Designing a minibinder for an ArsR family regulator

A binder at this site had to cover exposed hydrophobic side chains while satisfying the charged ones beside them. The target, an ArsR family transcriptional regulator from the DPANN group, presented a helix with tryptophan and isoleucine set among glutamates, next to a loop bearing tyrosine and another glutamate. All structures and binding effects here were computed, and would need experiments to confirm them.

Target sequence: MKSLFLKKQGTTPRNKVLDFLITYQELDYSLKEIAKLSGAGYSTIKILIKKLVKDRWVAPTRKISKIILYKLNVNNPEVKKFIEFYWEVIENEIQGREKVPVKDDFKSSSMKGLAVSAREV

Starting minibinder: NRALEVLREAAKHLSEADQKYIEYLIEKAAERGFDEERLQRQVLNRIVNGEIKNADDALAYYEKIVAAQ

Here is the predicted structure of the unmutated complex.
């Protein structure tokens, strides 16, 4: 099991690329590297990264020789919210397996108290 | 504190010595100016995906992020 995010949210090319770019956020990467390391096809990555750049989710960082490198655009507020969602999914999968809410706790404290107290008032 | 609790949960299968060293490296990176919560999240994710299995793997990750700074 390689990624809890992909396990929970699905293995679409978009999810593969975003999972990769968030996990390895410290560096920038070429299209070839993103395709190889995310596990999505290169032709798919070319189209997807062009769209993500247009949407300001990904930014070109530098050009080494003729190769452009890309990085997640963490200054975009949409990206910031997605990164928080990403970690929520991961952390819930790790921690929530031990802390599944008991139905009676959720139900008994709120609904039962409301019905009784409302009759008094 | 949640990221730290989740990191410790993800690392429970590692030796206590490895767990302590991993947390030490995160503290050292934070002293160099890295965001501690982000590091905790990056490390826990790598423990789950099998990239970090022991103290040596954690040190390799630390050296990589310091070099990229």

The 69-residue starting design served as the first lead. On its first helix, Arg2 formed salt bridges with target Glu88 and Glu91, while Val6 rested against target Ile94. Its third helix gathered Arg41, Gln42 and Asn45 around target Trp87.

1. Honestly, the R41Y mutant looked like a big step backward in predicted binding. Tyrosine kept the contact with target Trp87 but traded the Glu91 salt bridge for packing and a hydrogen bond. Binder Gln42 also lost its packing against target Thr23 and Trp87, which may have added to the cost.

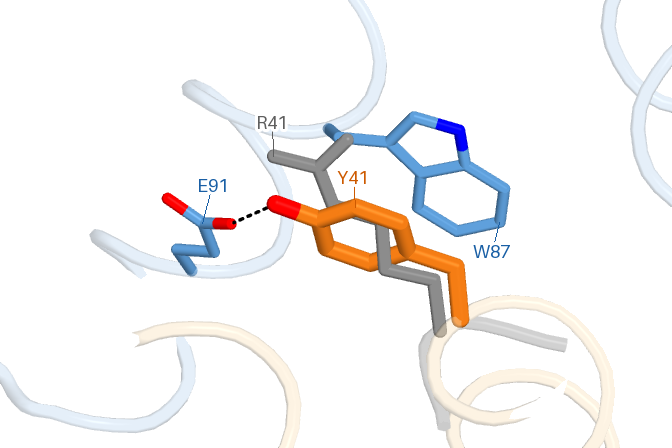
R41Y beside target Trp87 and Glu91, with the old side chain gray, the new one orange and target residues blue. These views use one predicted model apiece and draw its polar contacts as dashes; some don't hold up in repeat predictions, and the text doesn't count them.

2. The binder with R2K, R41E and Q42E was predicted to underperform the current lead badly, and had no reliable docked structure. Glutamate at position 41 replaced a salt bridge to target Glu91 with a like charge, a plausible but unisolated cause.

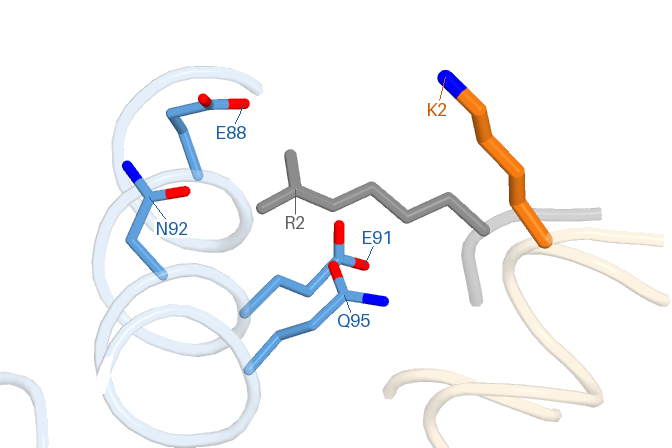
R2K, overlaid on the earlier pose, with target Glu88, Glu91, Asn92 and Gln95.

3. Per the model, E9L probably boosted affinity for the target. Binder Glu9 had rested against target Ile94, and leucine reached both Ile94 and Gln95 as the binder shifted. A nonpolar side chain likely suited this hydrophobic spot on an acidic helix better than a carboxylate did. This variant became the current lead.

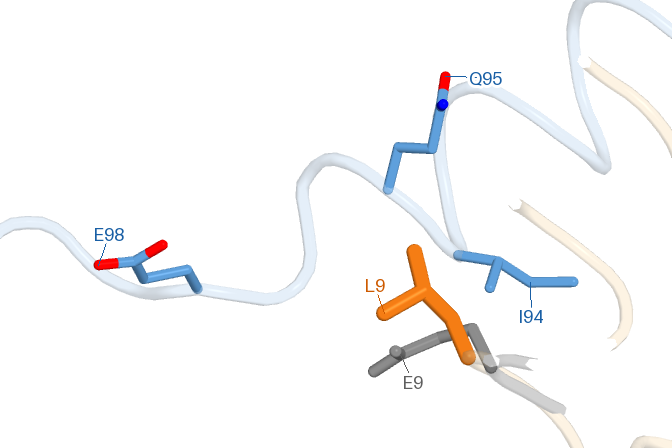
E9L with target Ile94, Gln95 and Glu98.

4. Following E5P, L44Y and I65V, computed affinity fell far below the current lead's, and the binder could not be placed with confidence. All three original residues had only grazed the target, so lost contacts explained little. Proline may have disrupted the first helix, or tyrosine may have crowded target Ile90 and Ile94.

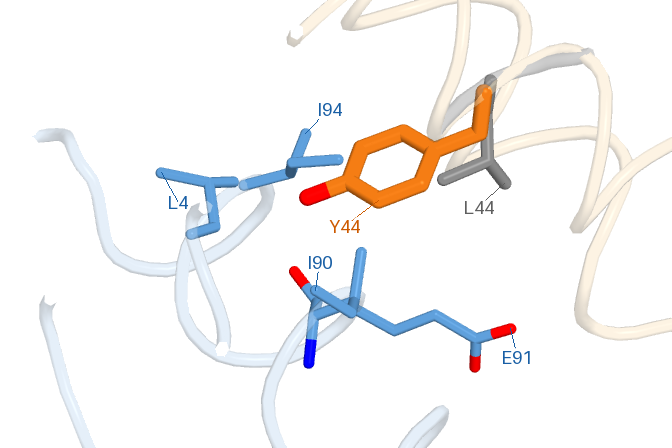
L44Y, overlaid on the earlier pose, with target Leu4, Ile90, Glu91 and Ile94.

5. The mutant carrying R41A, Q42E and N45M looked like a major predicted setback, with no dependable binding mode. The original residues had all touched target Trp87, while supplying salt bridges to Glu84 and Glu91 and hydrogen bonds to Tyr86 and the Ile22 backbone. Replacing them together probably dismantled that network.

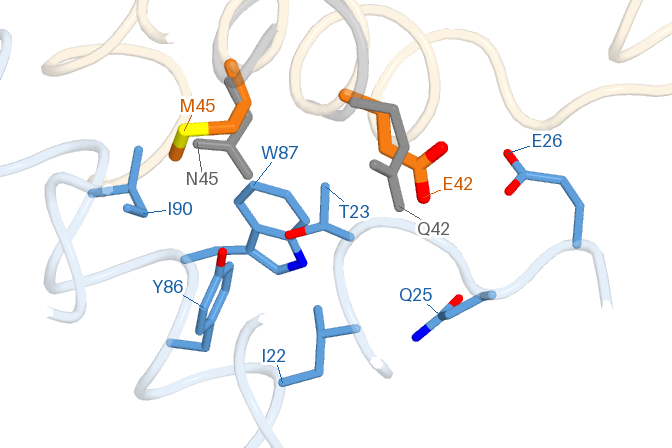
Q42E and N45M, overlaid on the earlier pose, with target Ile22, Thr23, Tyr86 and Trp87.

6. The binder with R41Y, now on the Leu9 background, was predicted to trail the current lead by a wide margin. Arginine had bridged target Glu84 and Glu91, and losing those charge pairs may explain why no convincing complex emerged.

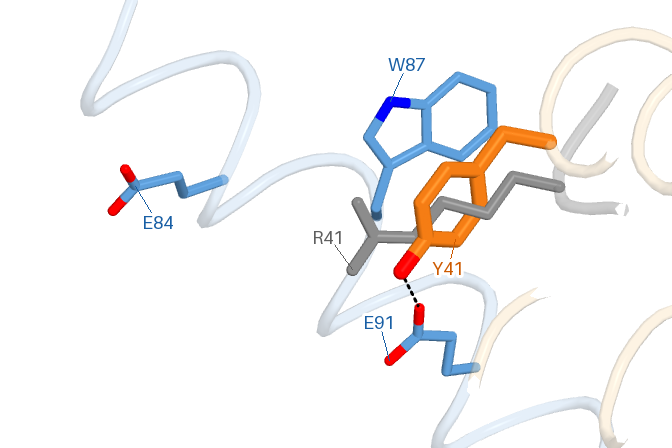
R41Y with target Glu84, Trp87 and Glu91.

7. Per the model, Q42I, R46G and E51L probably left affinity about unchanged. Isoleucine lay against target Thr23 and Trp87, while positions 46 and 51 let go of the loop around target Tyr24. In the shifted complex, binder Arg38 hydrogen-bonded to the backbone of target Ile22 and Thr23, perhaps compensating. The mutations were not kept.

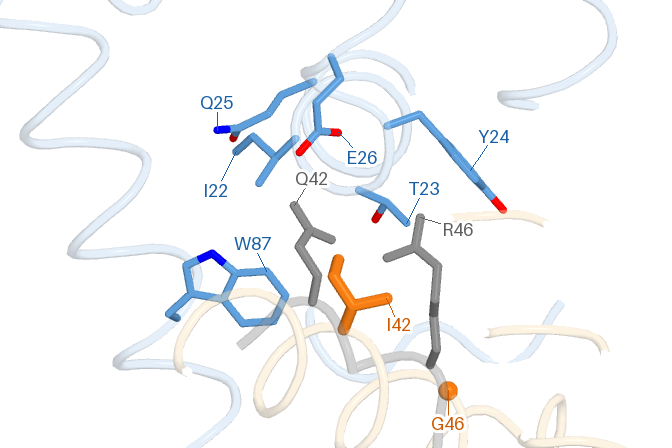
Q42I and R46G with target Ile22, Thr23, Tyr24, Glu26 and Trp87.

8. Predicted affinity after R2Q, Q42A and I65P decreased sharply from the current lead's, leaving the binding geometry uncertain. Glutamine could not reproduce the salt bridges to target Glu88 and Glu91, nor alanine the hydrogen bond to the Ile22 backbone. Proline may also have strained the binder's last helix.

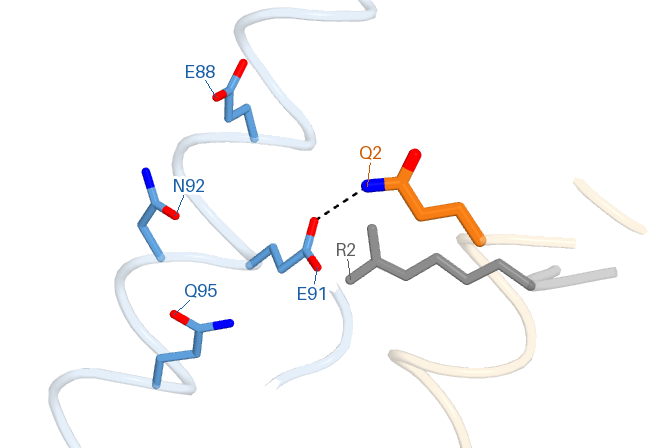
R2Q with target Glu88, Glu91, Asn92 and Gln95.

9. Honestly, the E5R mutant looked like a wash in the predictions. Glutamate had only brushed target Gln95, and arginine found no lasting partner, suggesting a peripheral position. The binder shifted and its Leu9 left target Ile94, at no evident net cost. The current lead stayed.

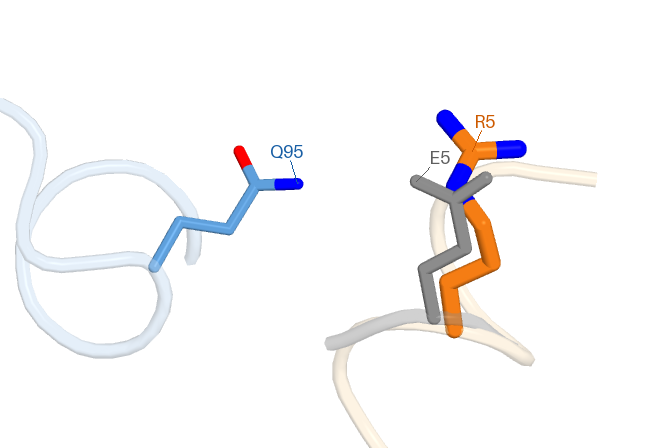
E5R with target Gln95.

10. The binder with R2Y, V6E and R46S fell far short of the current lead in modelled binding, and could not be reliably docked. The arginines had paired with target Glu88, Glu91 and Glu26, and valine had nestled against Glu91, Ile94 and Gln95. Removing positive charge while adding an acid probably suited this surface poorly.

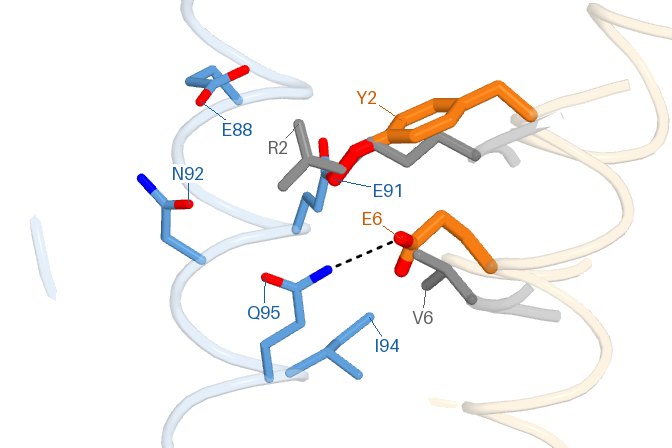
R2Y and V6E with target Glu88, Glu91, Ile94 and Gln95.

11. Per the model, A10I, N45R and V48H probably lowered affinity greatly, and no trustworthy arrangement appeared. Binder Asn45 had hydrogen-bonded to target Tyr86, while Val48 had touched target Leu4 and Ile94, which binder Ala10 just skimmed. All three replacements were larger, so crowding was one possible cause.

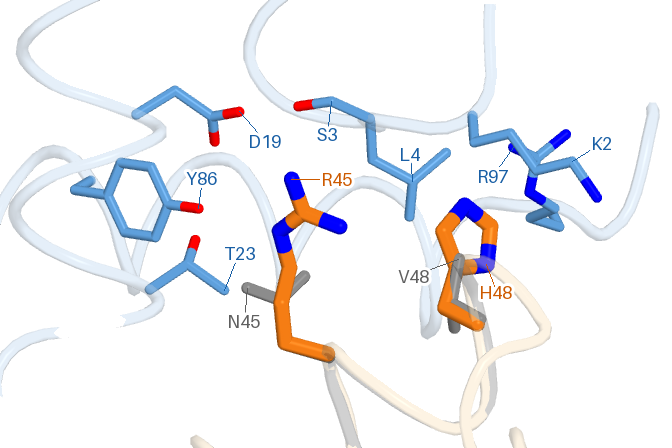
N45R and V48H, overlaid on the earlier pose, with target Leu4, Asp19, Thr23 and Tyr86.

12. With V6L, L9K and E51A, expected affinity dropped steeply relative to the current lead. Leu6 kept valine's partners, but Lys9 scarcely reached target Ile94 and Gln95, and Ala51 gave up the hydrogen bond to target Tyr24. New packing elsewhere in the shifted complex apparently did not make up the difference.

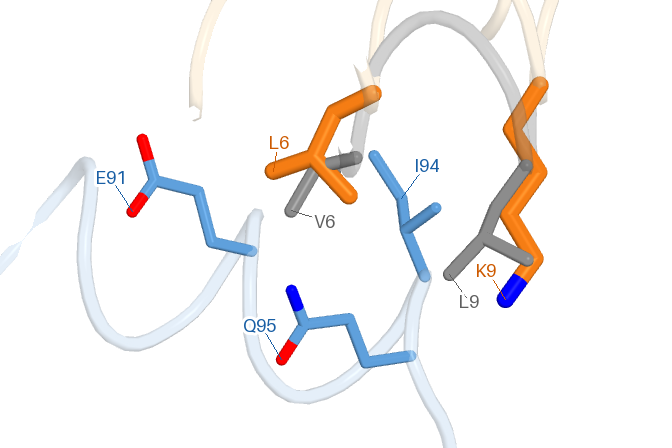
V6L and L9K with target Glu91, Ile94 and Gln95.

13. The R41E, N49D and Y61W mutant looked like a long step backward in computed binding, with no well-defined complex. Binder Asn49 had touched target Lys2, and Tyr61 had grazed target Glu26. The likelier problem was an acid at position 41 facing target Glu84 and Glu91, though this was not tested alone.

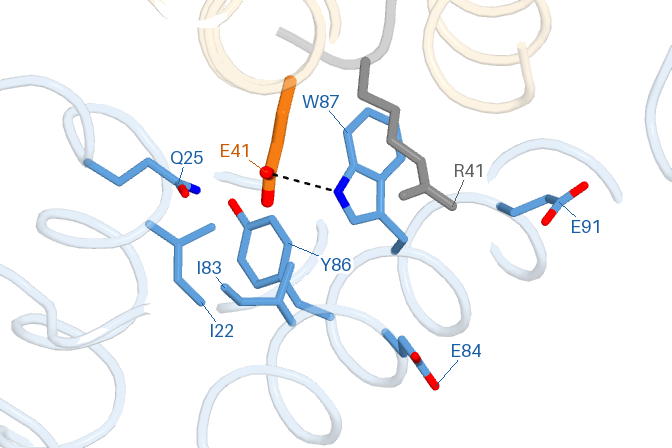
R41E with target Glu84, Trp87 and Glu91.

14. The binder with E5R, R41Y and R46L was predicted to outbind the current lead by a wide margin, and replaced it. Tyr41 lay against target Trp87 and hydrogen-bonded to Glu91. Leu46 exchanged arginine's polar bonds for packing against target Thr23 and Tyr24, while Arg5 had no steady partner. As the binder shifted, its Lys12 paired with target Glu98, and its Phe34 and Arg38 met target Glu26 and Gln25, respectively. Alone, E5R had been neutral and R41Y harmful, so the gain appeared to depend on the combination. Leu46 may have allowed a position that suited tyrosine, but R46L was never tried by itself.

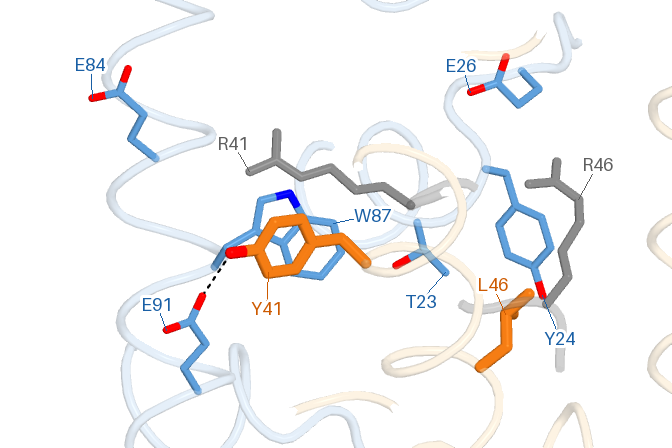
R41Y and R46L with target Thr23, Tyr24, Trp87 and Glu91.

15. Per the model, Q42D probably cut affinity severely, and the binder's placement became unreliable. In the current lead, Gln42 hydrogen-bonded to target Glu26. The shorter aspartate lacked that donor and would likely have repelled the glutamate.

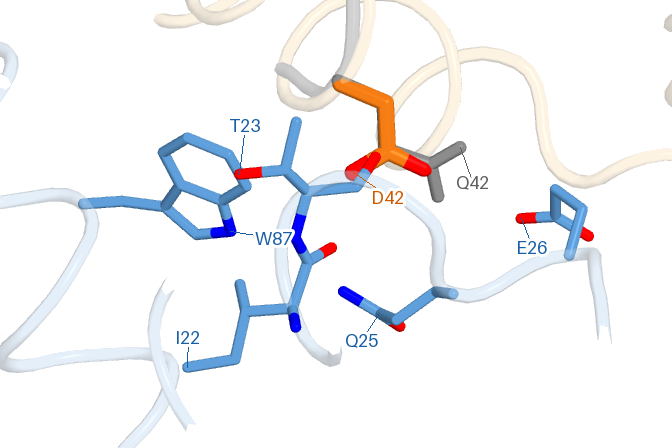
Q42D, overlaid on the earlier pose, with target Thr23, Glu26 and Trp87.

16. Modelled affinity following I65Y decreased greatly against the current lead. Isoleucine had fitted against target Glu26 and Leu27, whereas tyrosine held no stable contact. The binder moved, its Val6 losing target Ile94 and its Leu9 losing target Glu98, which suggested that the ring did not fit the previous arrangement.

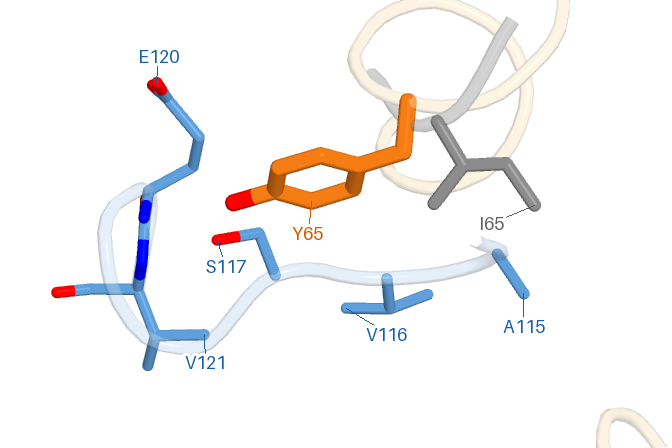
I65Y, with the old binder overlaid on the new pose, near target Ala115, Val116, Ser117, Glu120 and Val121.

The best design was variant 14, which carried E5R, E9L, R41Y and R46L. It was predicted to bind far better than the start, with a confidently modelled interface.

Final sequence: NRALRVLRLAAKHLSEADQKYIEYLIEKAAERGFDEERLQYQVLNLIVNGEIKNADDALAYYEKIVAAQ

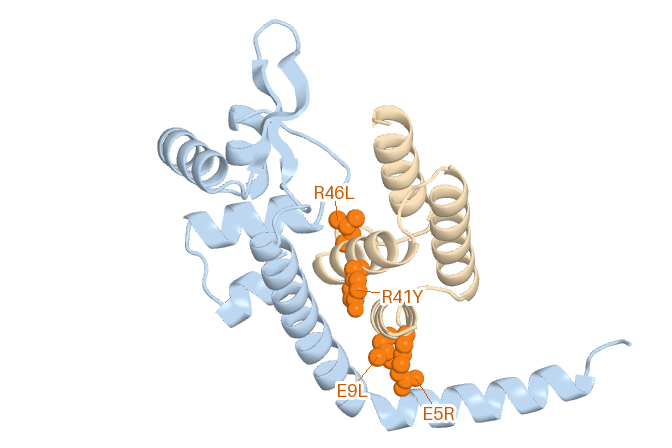
The final complex, with the target pale blue, the binder pale orange and side chains that differ from the start as orange spheres.

Along the target's acidic helix, the predictions favored aliphatic binder residues (Val6, Leu9 and Val48) around Ile94, flanked by binder Arg2 and Lys12 pairing with target Glu91 and Glu98. At target Trp87, they favored Asn45, which also hydrogen-bonded to target Thr23 and Tyr86, and either arginine at position 41 or tyrosine accompanied by Leu46 and Arg5. Along the target loop, the best design placed Leu46 against Tyr24, a neutral hydrogen-bond donor, Gln42, at Glu26, and Ile65 against Glu26 and Leu27.

The predictions argued against acids at binder positions 6, 41 and 42, prolines in helices, and larger side chains at 44, 45, 48 and 65. Of these, only Q42D and I65Y were tested singly, so the other warnings remained tentative.